A loop tyrosine stands out on the target, a glutaredoxin from Bacillaceae, with the starting nanobody's CDR3 gathered around it. The site also includes loop arginines and a mix of hydrophobic and acidic side chains.

Target sequence: MKEVVLYSRPGCKLCEEVKQLIELFDAHVLEVNIEDNPDLLEKYILEIPVVDISGETLDYRSIDYFQLEKRLQ

Starting nanobody: QVQLVESGGGLVQAGGSLRLSCAASGFTFGTDLMAWFRRAPGKEREFVAAIELLFGSTFYTDSVKGRFTISRDHAKNTVSLQMNSLRPEDTAVYYCATAHYLERKTYWGQGTRVTVSA

Predicted structure:
Amino acid sequence: MKEVVLYSRPGCKLCEEVKQLIELFDAHVLEVNIEDNPDLLEKYILEIPVVDISGETLDYRSIDYFQLEKRLQ
Amino acid sequence: QVQLVESGGGLVQAGGSLRLSCAASGFTFGTDLMAWFRRAPGKEREFVAAIELLFGSTFYTDSVKGRFTISRDHAKNTVSLQMNSLRPEDTAVYYCATAHYLERKTYWGQGTRVTVSA
């Protein structure tokens, strides 16, 4: 089972959709709330959802089912 | 297409106040947050403040908490940044920005210059 780090915040509807997409694969989502860390908030507030899969990051500009499928199947 | 135009910059003495405005046009479904960033001469752009457009939650970088207030005027489709107790280190070009999820693109304004003199 692959582990995916998902940077998100409460109220981010696209972040929840991405979490649900990841869960369609044999993967576990580790959600990180950017509001809990000022450095993460500064880095990601205009970038979430951001996923990290084995050190590779994708953000809302590129995440979709196809990009996740390529990395998680 | 979304266009963002900042206004309200200028020269002010330390301890003074300025109010910046960001007018959005072409604003459509696909954005949920508006943010202010700033860039001082010779430095990287840094986050200042953000507001959720629907629920109104606000976020601030630590160095401006208690001094800056971000707010939204729904009637005018504008977002404002009230900057109080200004310091010389607040000198920068201030940009408003938003992420547009449907276009998968970040929109930035051209910026408004704020200069705080000692």
């Amino acid at each position: 089972m692959k582990e995916v780090v998902l940077y998100s915040r409460p109220g981010c509807k696209l972040c929840e959709e991405v979490k649900q997409l990841i869960e369609l694969f044999d993967a576990h989502v580790l959600e990180v709330n950017i509001e809990d860390n000022p450095d993460l908030l500064e880095k990601y507030i205009l970038e979430i959802p951001v996923v990290d899969i084995s050190g590779e990051t994708l953000d809302y500009r590129s995440i979709d089912y196809f990009q996740l499928e390529k990395r998680l199947q | 297409q979304v266009q963002l135009v900042e206004s309200g910059g200028g020269l002010v003495q330390a301890g003074g106040s300025l109010r910046l405005s960001c007018a959005a046009s072409g604003f459509t479904f696909g954005t949920d947050l508006m943010a202010w960033f700033r860039r001082a001469p010779g430095k990287e752009r840094e986050f200042v403040a953000a507001i959720e457009l629907l629920f109104g939650s606000t976020f601030y970088t630590d160095s401006v908490k208690g001094r800056f207030t971000i707010s939204r005027d729904h009637a005018k489709n504008t977002v404002s940044l009230q900057m109080n107790s200004l310091r010389p280190e607040d000198t920068a070009v201030y940009y408003c920005a938003t992420a547009h999820y449907l276009e998968r693109k970040t929109y930035w304004g051209q910026g408004t210059r704020v200069t705080v003199s000692a």

All structures, and whether each change helps or harms binding, come from computation and have not been checked by experiment. Each step edits the template, meaning the best design so far. Target residues are always labelled as such, and all others belong to the binder.

## Step 1: E52D

E52 in CDR2 lies against target R9 and forms a salt bridge with it. Shortening it to aspartate is predicted to be beneficial, and the variant becomes the template. D52 gives up the packing but keeps the bridge, while F55 gains contact with target G11. The shorter acid may let CDR2 settle closer to this target loop.

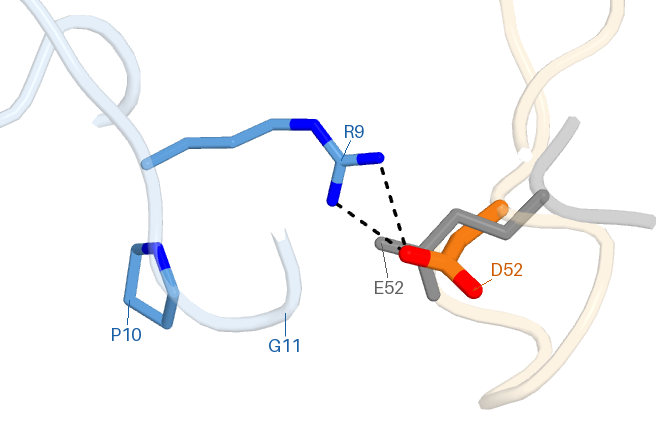
E52D beside target R9, P10 and G11, with the old side chain gray, the new one orange and target residues blue. Throughout, dashed lines are the polar contacts of just the one model drawn; the text follows the consensus of the predictions, so the two can differ.

## Step 2: D32S+D52R

D32 in CDR1 and D52 both form salt bridges with target R9. Making one neutral and the other positive is expected to reduce affinity sharply. The model finds no reliable pose, probably because target R9 loses both acidic partners and faces a like charge. The template stays.

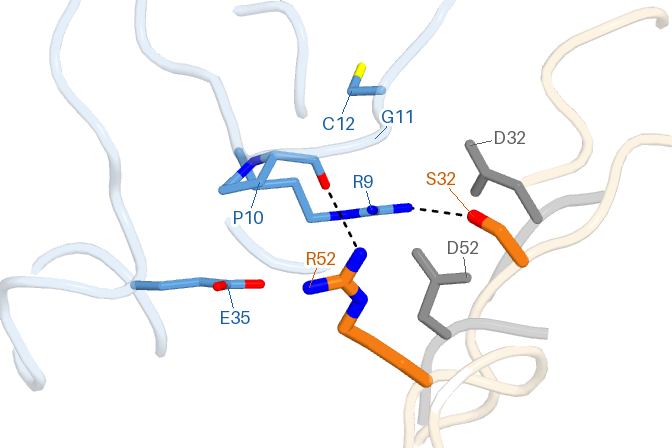
D32S+D52R near target R9, P10, G11 and E35.

## Step 3: L33Q+R104W+K105F

L33 in CDR1 rests on target I45. In CDR3, R104 lies against target R61 and hydrogen-bonds to the backbone of target Y60, R61 and I63, while K105 only grazes target Y60. Replacing all three is predicted to be strongly deleterious, and the binder's placement becomes uncertain. Losing the arginine's backbone bonds is a plausible cause, although the edits cannot be separated.

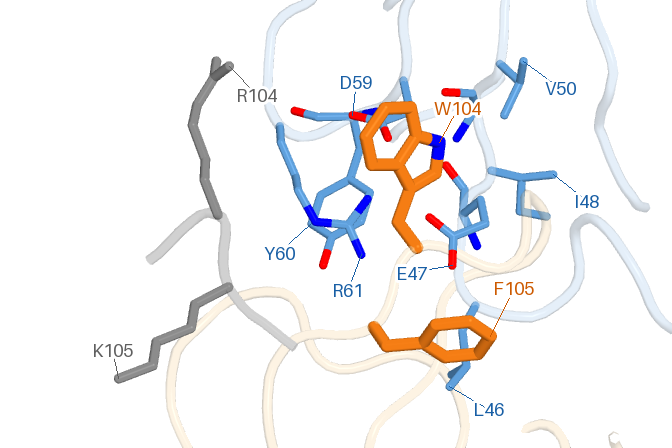
R104W+K105F laid onto the template's pose, near target D59, Y60 and R61.

## Step 4: F59Y+Y101R+T106D

F59 in CDR2 touches target E35. In CDR3, Y101 sits against target L14 and Y60, and T106 hydrogen-bonds to target Y60 and R61. Together the edits are expected to enhance affinity, and all three enter the template.

Y59 adds a hydrogen bond to target E35 and packing with target L41. R101 keeps the old packing and bonds to the backbone of target L46 and I48. D106 makes a backbone hydrogen bond to target Y60 and a salt bridge with target R61. Any of these polar matches could contribute to the gain.

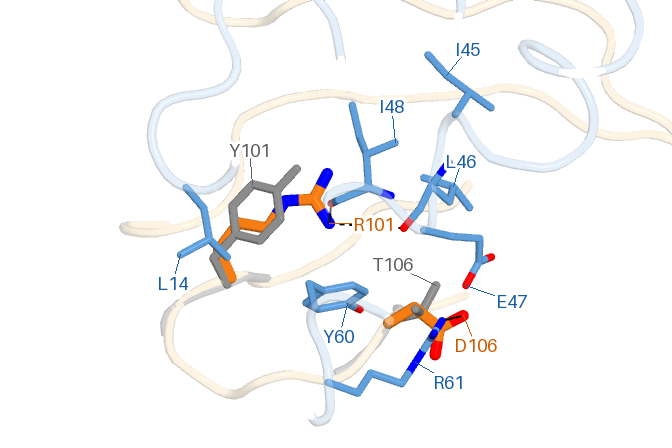
Y101R+T106D among target L14, L46, I48, Y60 and R61.

## Step 5: Y59E

Y59 hydrogen-bonds to target E35 and packs against target E35 and L41. A glutamate here is predicted to be strongly deleterious. E59 retains the packing but puts a negative charge beside target E35, and D32 loses its bridge to target R9. Repulsion where a hydrogen bond used to be is the likely reason.

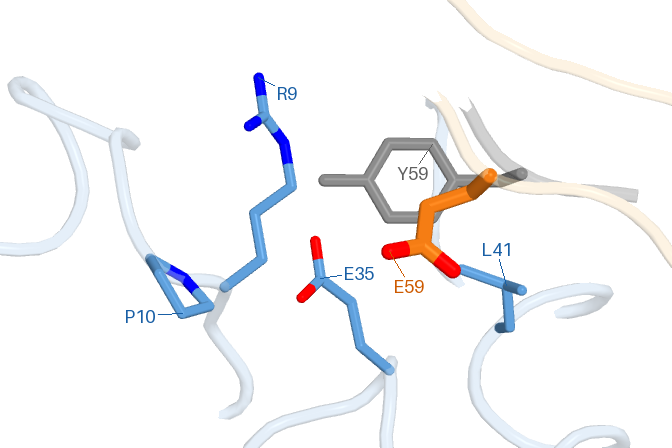
Y59E beside target E35, L41 and R9.

## Step 6: S57I+Y59F

S57 in CDR2 has no lasting target contact, whereas Y59 bonds to target E35 and leans on target L41. This pair of edits is expected to reduce affinity. I57 finds no steady partner, F59 packs without the hydrogen bond, and F55 loses target G11. The missing hydroxyl may explain the result, but the isoleucine could share the blame.

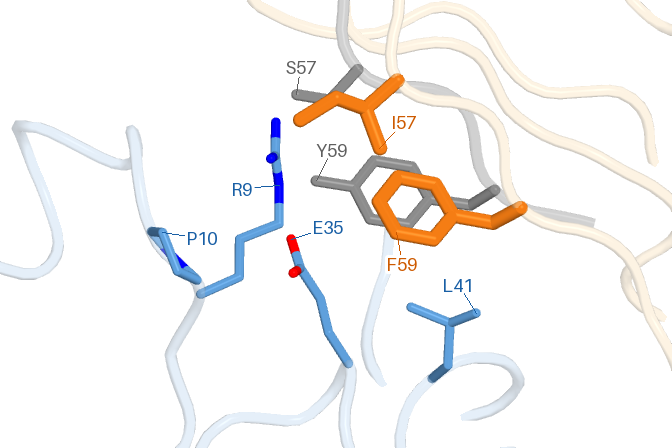
S57I+Y59F with target R9, P10, E35 and L41.

## Step 7: A50V+Y59K

A50 in CDR2 just reaches target I45, and Y59 engages target E35 and L41. With valine and lysine in their places, the predicted effect is deleterious. V50 now packs against target I45. K59 keeps the packing but forms neither a hydrogen bond nor a salt bridge with target E35, which suggests that an opposite charge needs suitable geometry to help.

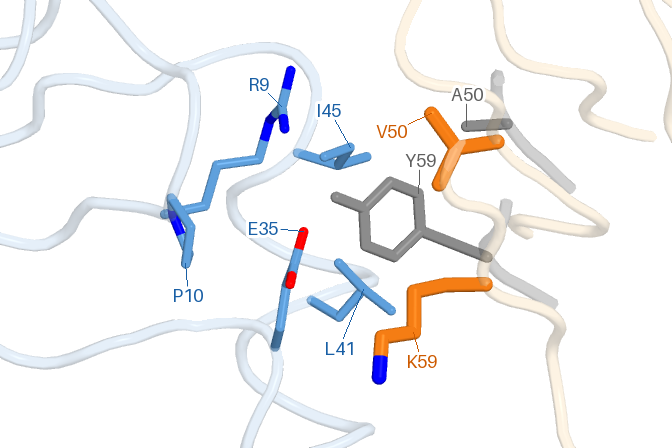
A50V+Y59K near target E35, L41 and I45.

## Step 8: Y59F+A99P+H100N

Y59 bonds to target E35. In CDR3, A99 fits against target L46 and Y60, and H100 brushes target Y60. The combined edits are predicted to be deleterious, so the step 4 template stands. F59 lacks the hydrogen bond, P99 retains only target L46, and N100 remains peripheral. Either lost contact could account for the decline.

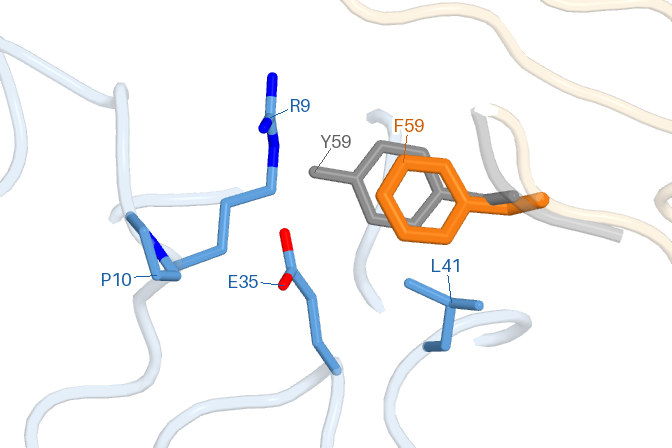
Y59F facing target E35 and L41.

## Step 9: H100N+R101H

H100 makes only glancing contact with target Y60. R101 packs against target L14 and Y60 and bonds to the backbone of target L46 and I48. Changing both is expected to enhance affinity, and this variant becomes the template.

N100 still hardly meets the target. H101 keeps the packing and the bond to target I48 but loses the bond to target L46, while L33 gains contact with target R9. A compact ring may fit more comfortably here, though the contacts do not clearly explain the gain or assign it to one edit.

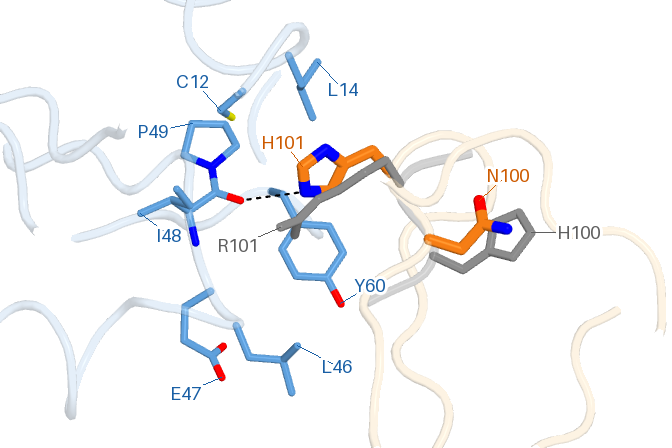
H100N+R101H near target L14, L46, I48 and Y60.

## Step 10: D52Y+A99L

D52 pairs with target R9, and A99 nestles against target L46 and Y60. Enlarging both is predicted to be strongly deleterious. No dependable pose emerges. The tyrosine cannot replace the salt bridge, and leucine may crowd a space suited to alanine.

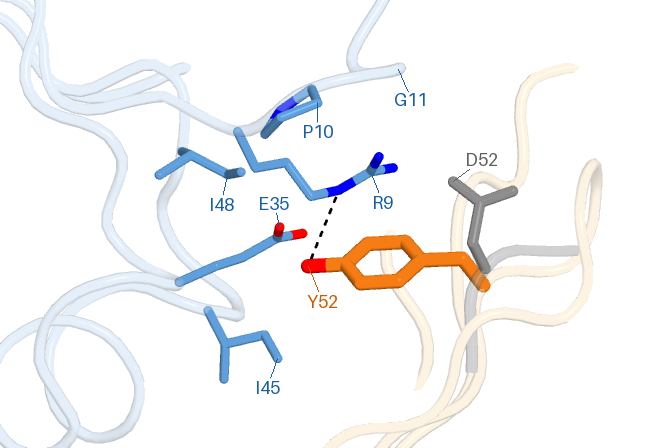
D52Y near target R9, P10, G11 and E35.

## Step 11: Y59F+A99P

These edits revisit Y59, bonded to target E35, and A99, against target L46 and Y60, now in the step 9 template. They are expected to reduce affinity. Both new residues keep their packing, but the bond to target E35 disappears. L33 also loses target R9, and framework F47 loses a backbone hydrogen bond to target E42. The hydroxyl is again a suspect, as is proline's constraint on the loop.

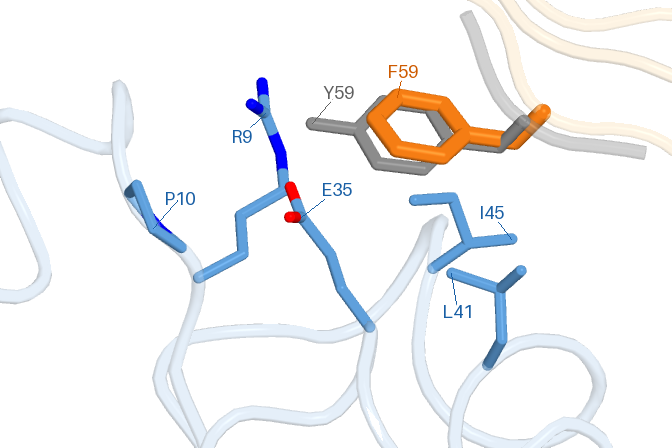
Y59F with target E35, L41 and I45.

## Step 12: D52Y+R104W

D52 bridges to target R9, while R104 lies along target R61 and bonds to the backbone of target I63. Aromatic replacements are expected to reduce affinity greatly, and the complex cannot be modelled with confidence. Polar anchors in both CDR2 and CDR3 are probably lost at once.

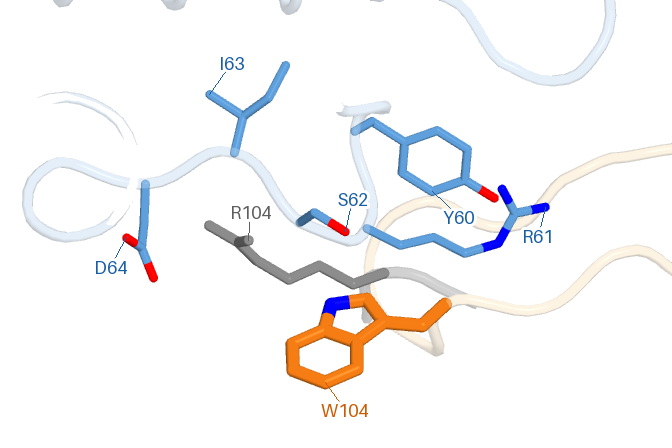
R104W beside the target loop from Y60 to D64.

## Step 13: L33Y+H101L

L33 contacts target R9 and I45. H101 contacts target L14 and Y60 and bonds to the backbone of target I48. The prediction for this pair is strongly deleterious, with no trustworthy pose to inspect. A leucine side chain cannot make the histidine's hydrogen bond, and tyrosine may be too bulky at position 33.

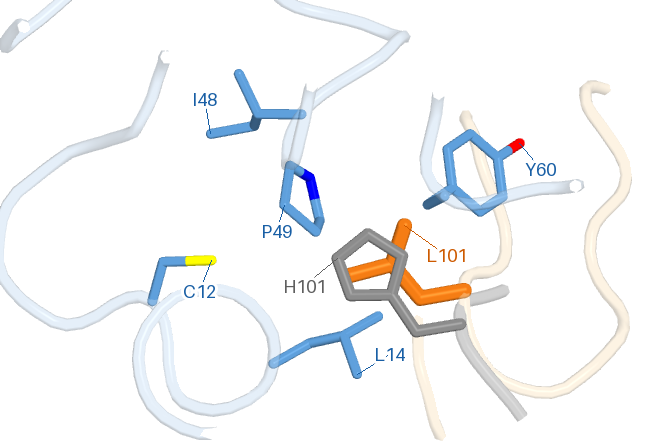
H101L among target L14, I48, P49 and Y60.

## Step 14: L33I+A99K

L33 spans target R9 and I45, and A99 meets target L46 and Y60. These edits are expected to reduce affinity substantially. I33 retains only target I45. K99 keeps its packing and bonds to the backbone of target I48, but H101 loses that bond and its contact with target Y60. F47 also loses its bond to target E42. The long lysine appears to displace H101, illustrating how a new contact can come at a neighbour's expense, although I33 may also contribute.

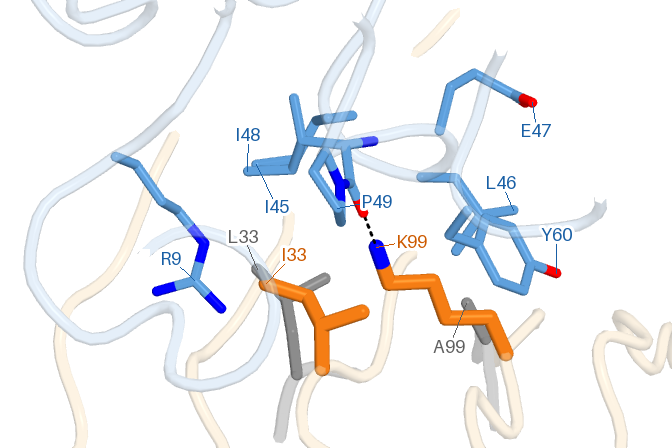
L33I+A99K with target R9, I45, L46, I48 and Y60.

## Step 15: H101Y+D106T

H101 bonds to the backbone of target I48, and D106 forms a salt bridge with target R61. Restoring both starting residues is predicted to be deleterious. Y101 packs against target L14 and Y60 without the backbone bond, and T106 offers hydrogen bonds in place of the charge pair. At least one of the lost interactions probably matters.

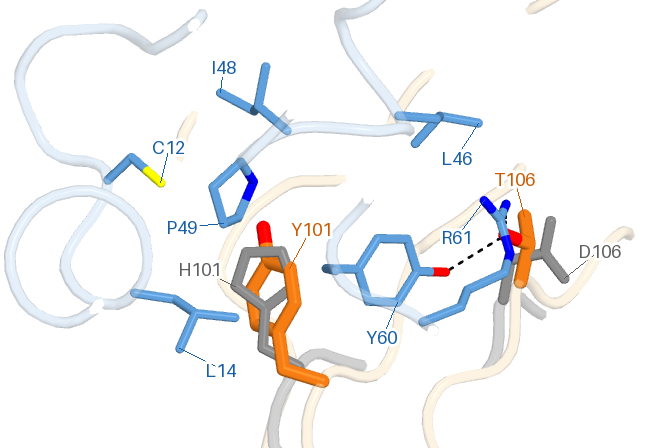
H101Y+D106T near target L14, I48, Y60 and R61.

## Step 16: L33F+D52K+F55A

L33 touches target R9 and I45, D52 pairs with target R9, and F55 covers target G11. Editing all three is expected to reduce affinity sharply. F33 packs against target I45 and L46, A55 has no steady contact, and R104 shifts its packing from target R61 to target Y60. K52 bridges to target E35 and bonds to the backbone of target P10, but sits close to target R9. That repulsion and the lost packing probably outweigh the new bonds.

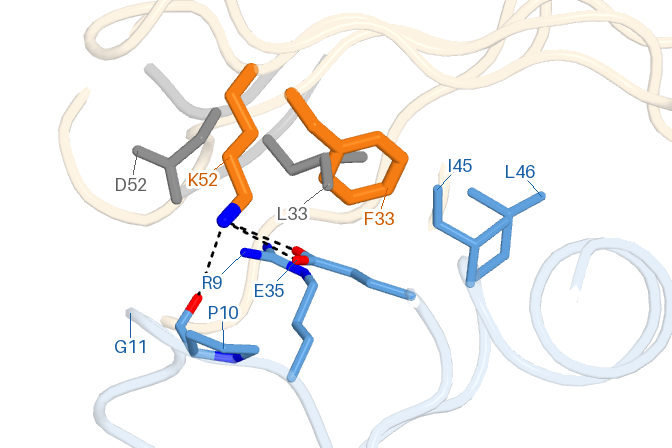
L33F+D52K among target R9, P10, E35, I45 and L46.

## Step 17: D52F+Y59H+K105P

D52 bridges to target R9, Y59 bonds to target E35, and K105 skims target Y60. This combination is predicted to be strongly deleterious and leaves the pose unresolved. Removing the acid at position 52 is a likely factor, though the other edits may disturb the bond to target E35 or the shape of CDR3.

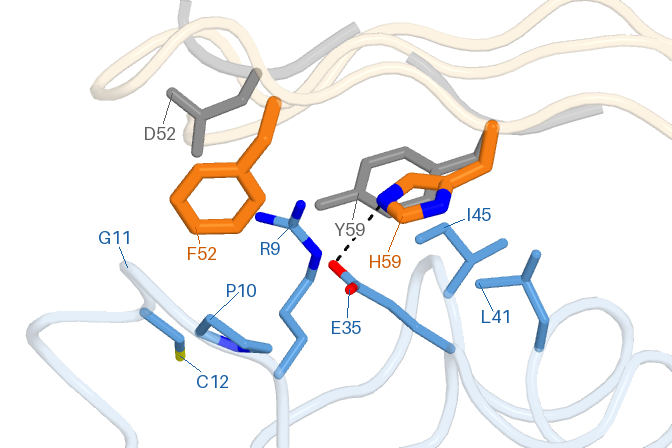
D52F+Y59H near target R9, E35 and L41.

## Step 18: D52N+A97Y+A99R

D52 pairs with target R9. In CDR3, A97 lightly touches target L46, and A99 packs against target L46 and Y60. A large reduction in affinity is expected from these edits, and no convincing pose results. Asparagine keeps the aspartate's shape without its charge, while the two large residues may crowd target L46.

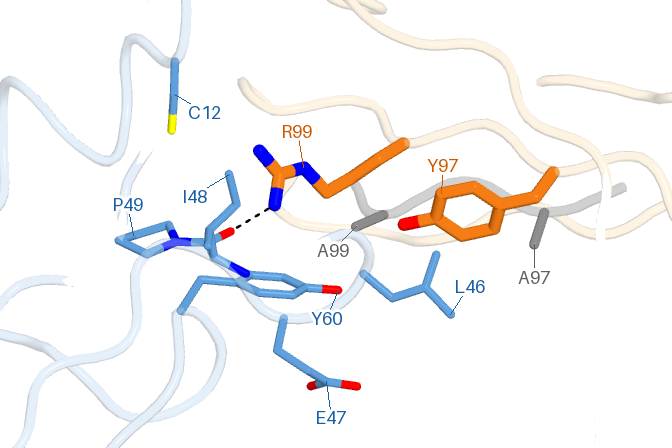
A97Y+A99R near target L46, I48 and Y60.

## Step 19: D106W

D106 makes a backbone hydrogen bond to target Y60 and a salt bridge with target R61. Tryptophan here is predicted to be strongly deleterious, and the binder can no longer be placed reliably. This edit alone is responsible, probably through bulk as well as lost charge, since designs with the small, neutral T106 still dock.

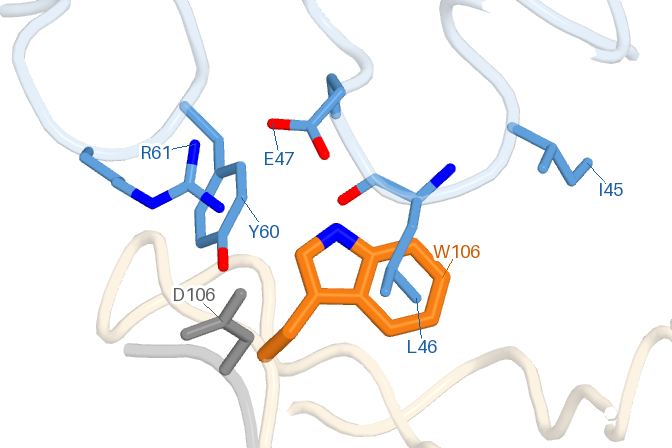
D106W laid onto the template's pose, near target L46, Y60 and R61.

## What this target wants

The best design is the step 9 template, which carries E52D+F59Y+H100N+Y101H+T106D. Together these edits are expected to enhance affinity greatly over the start, and the interface is modelled with confidence.

Final sequence: QVQLVESGGGLVQAGGSLRLSCAASGFTFGTDLMAWFRRAPGKEREFVAAIDLLFGSTYYTDSVKGRFTISRDHAKNTVSLQMNSLRPEDTAVYYCATANHLERKDYWGQGTRVTVSA

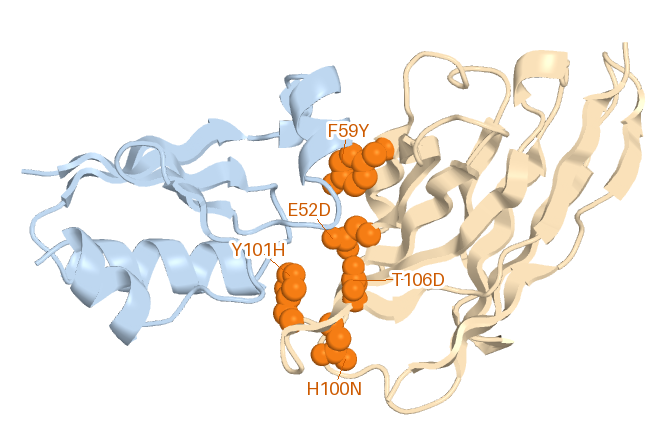
The final complex, with the target pale blue, the binder pale orange and side chains that differ from the start as orange spheres.

The predictions favor acids facing the target's arginines: D32 and D52 at target R9, and D106 at target R61. At position 52, aspartate is preferred to glutamate. They also favor side chains that both pack and hydrogen-bond: Y59 at target E35 and L41, H101 at target L14, Y60 and the I48 backbone, and R104 at target R61 and the I63 backbone.

Hydrophobic contacts complete the modelled interface. L33 and F47 cover target I45, F55 rests on target G11, and framework F37 and W108 join the small A99 around target L46.

The clearest things to avoid, each tested alone, are an acid at position 59 and tryptophan at 106. Combined edits also argue, less directly, against removing the acid at 52, the tyrosine at 59 or the arginine at 104, and against aromatics at 33 or proline and large side chains at 99.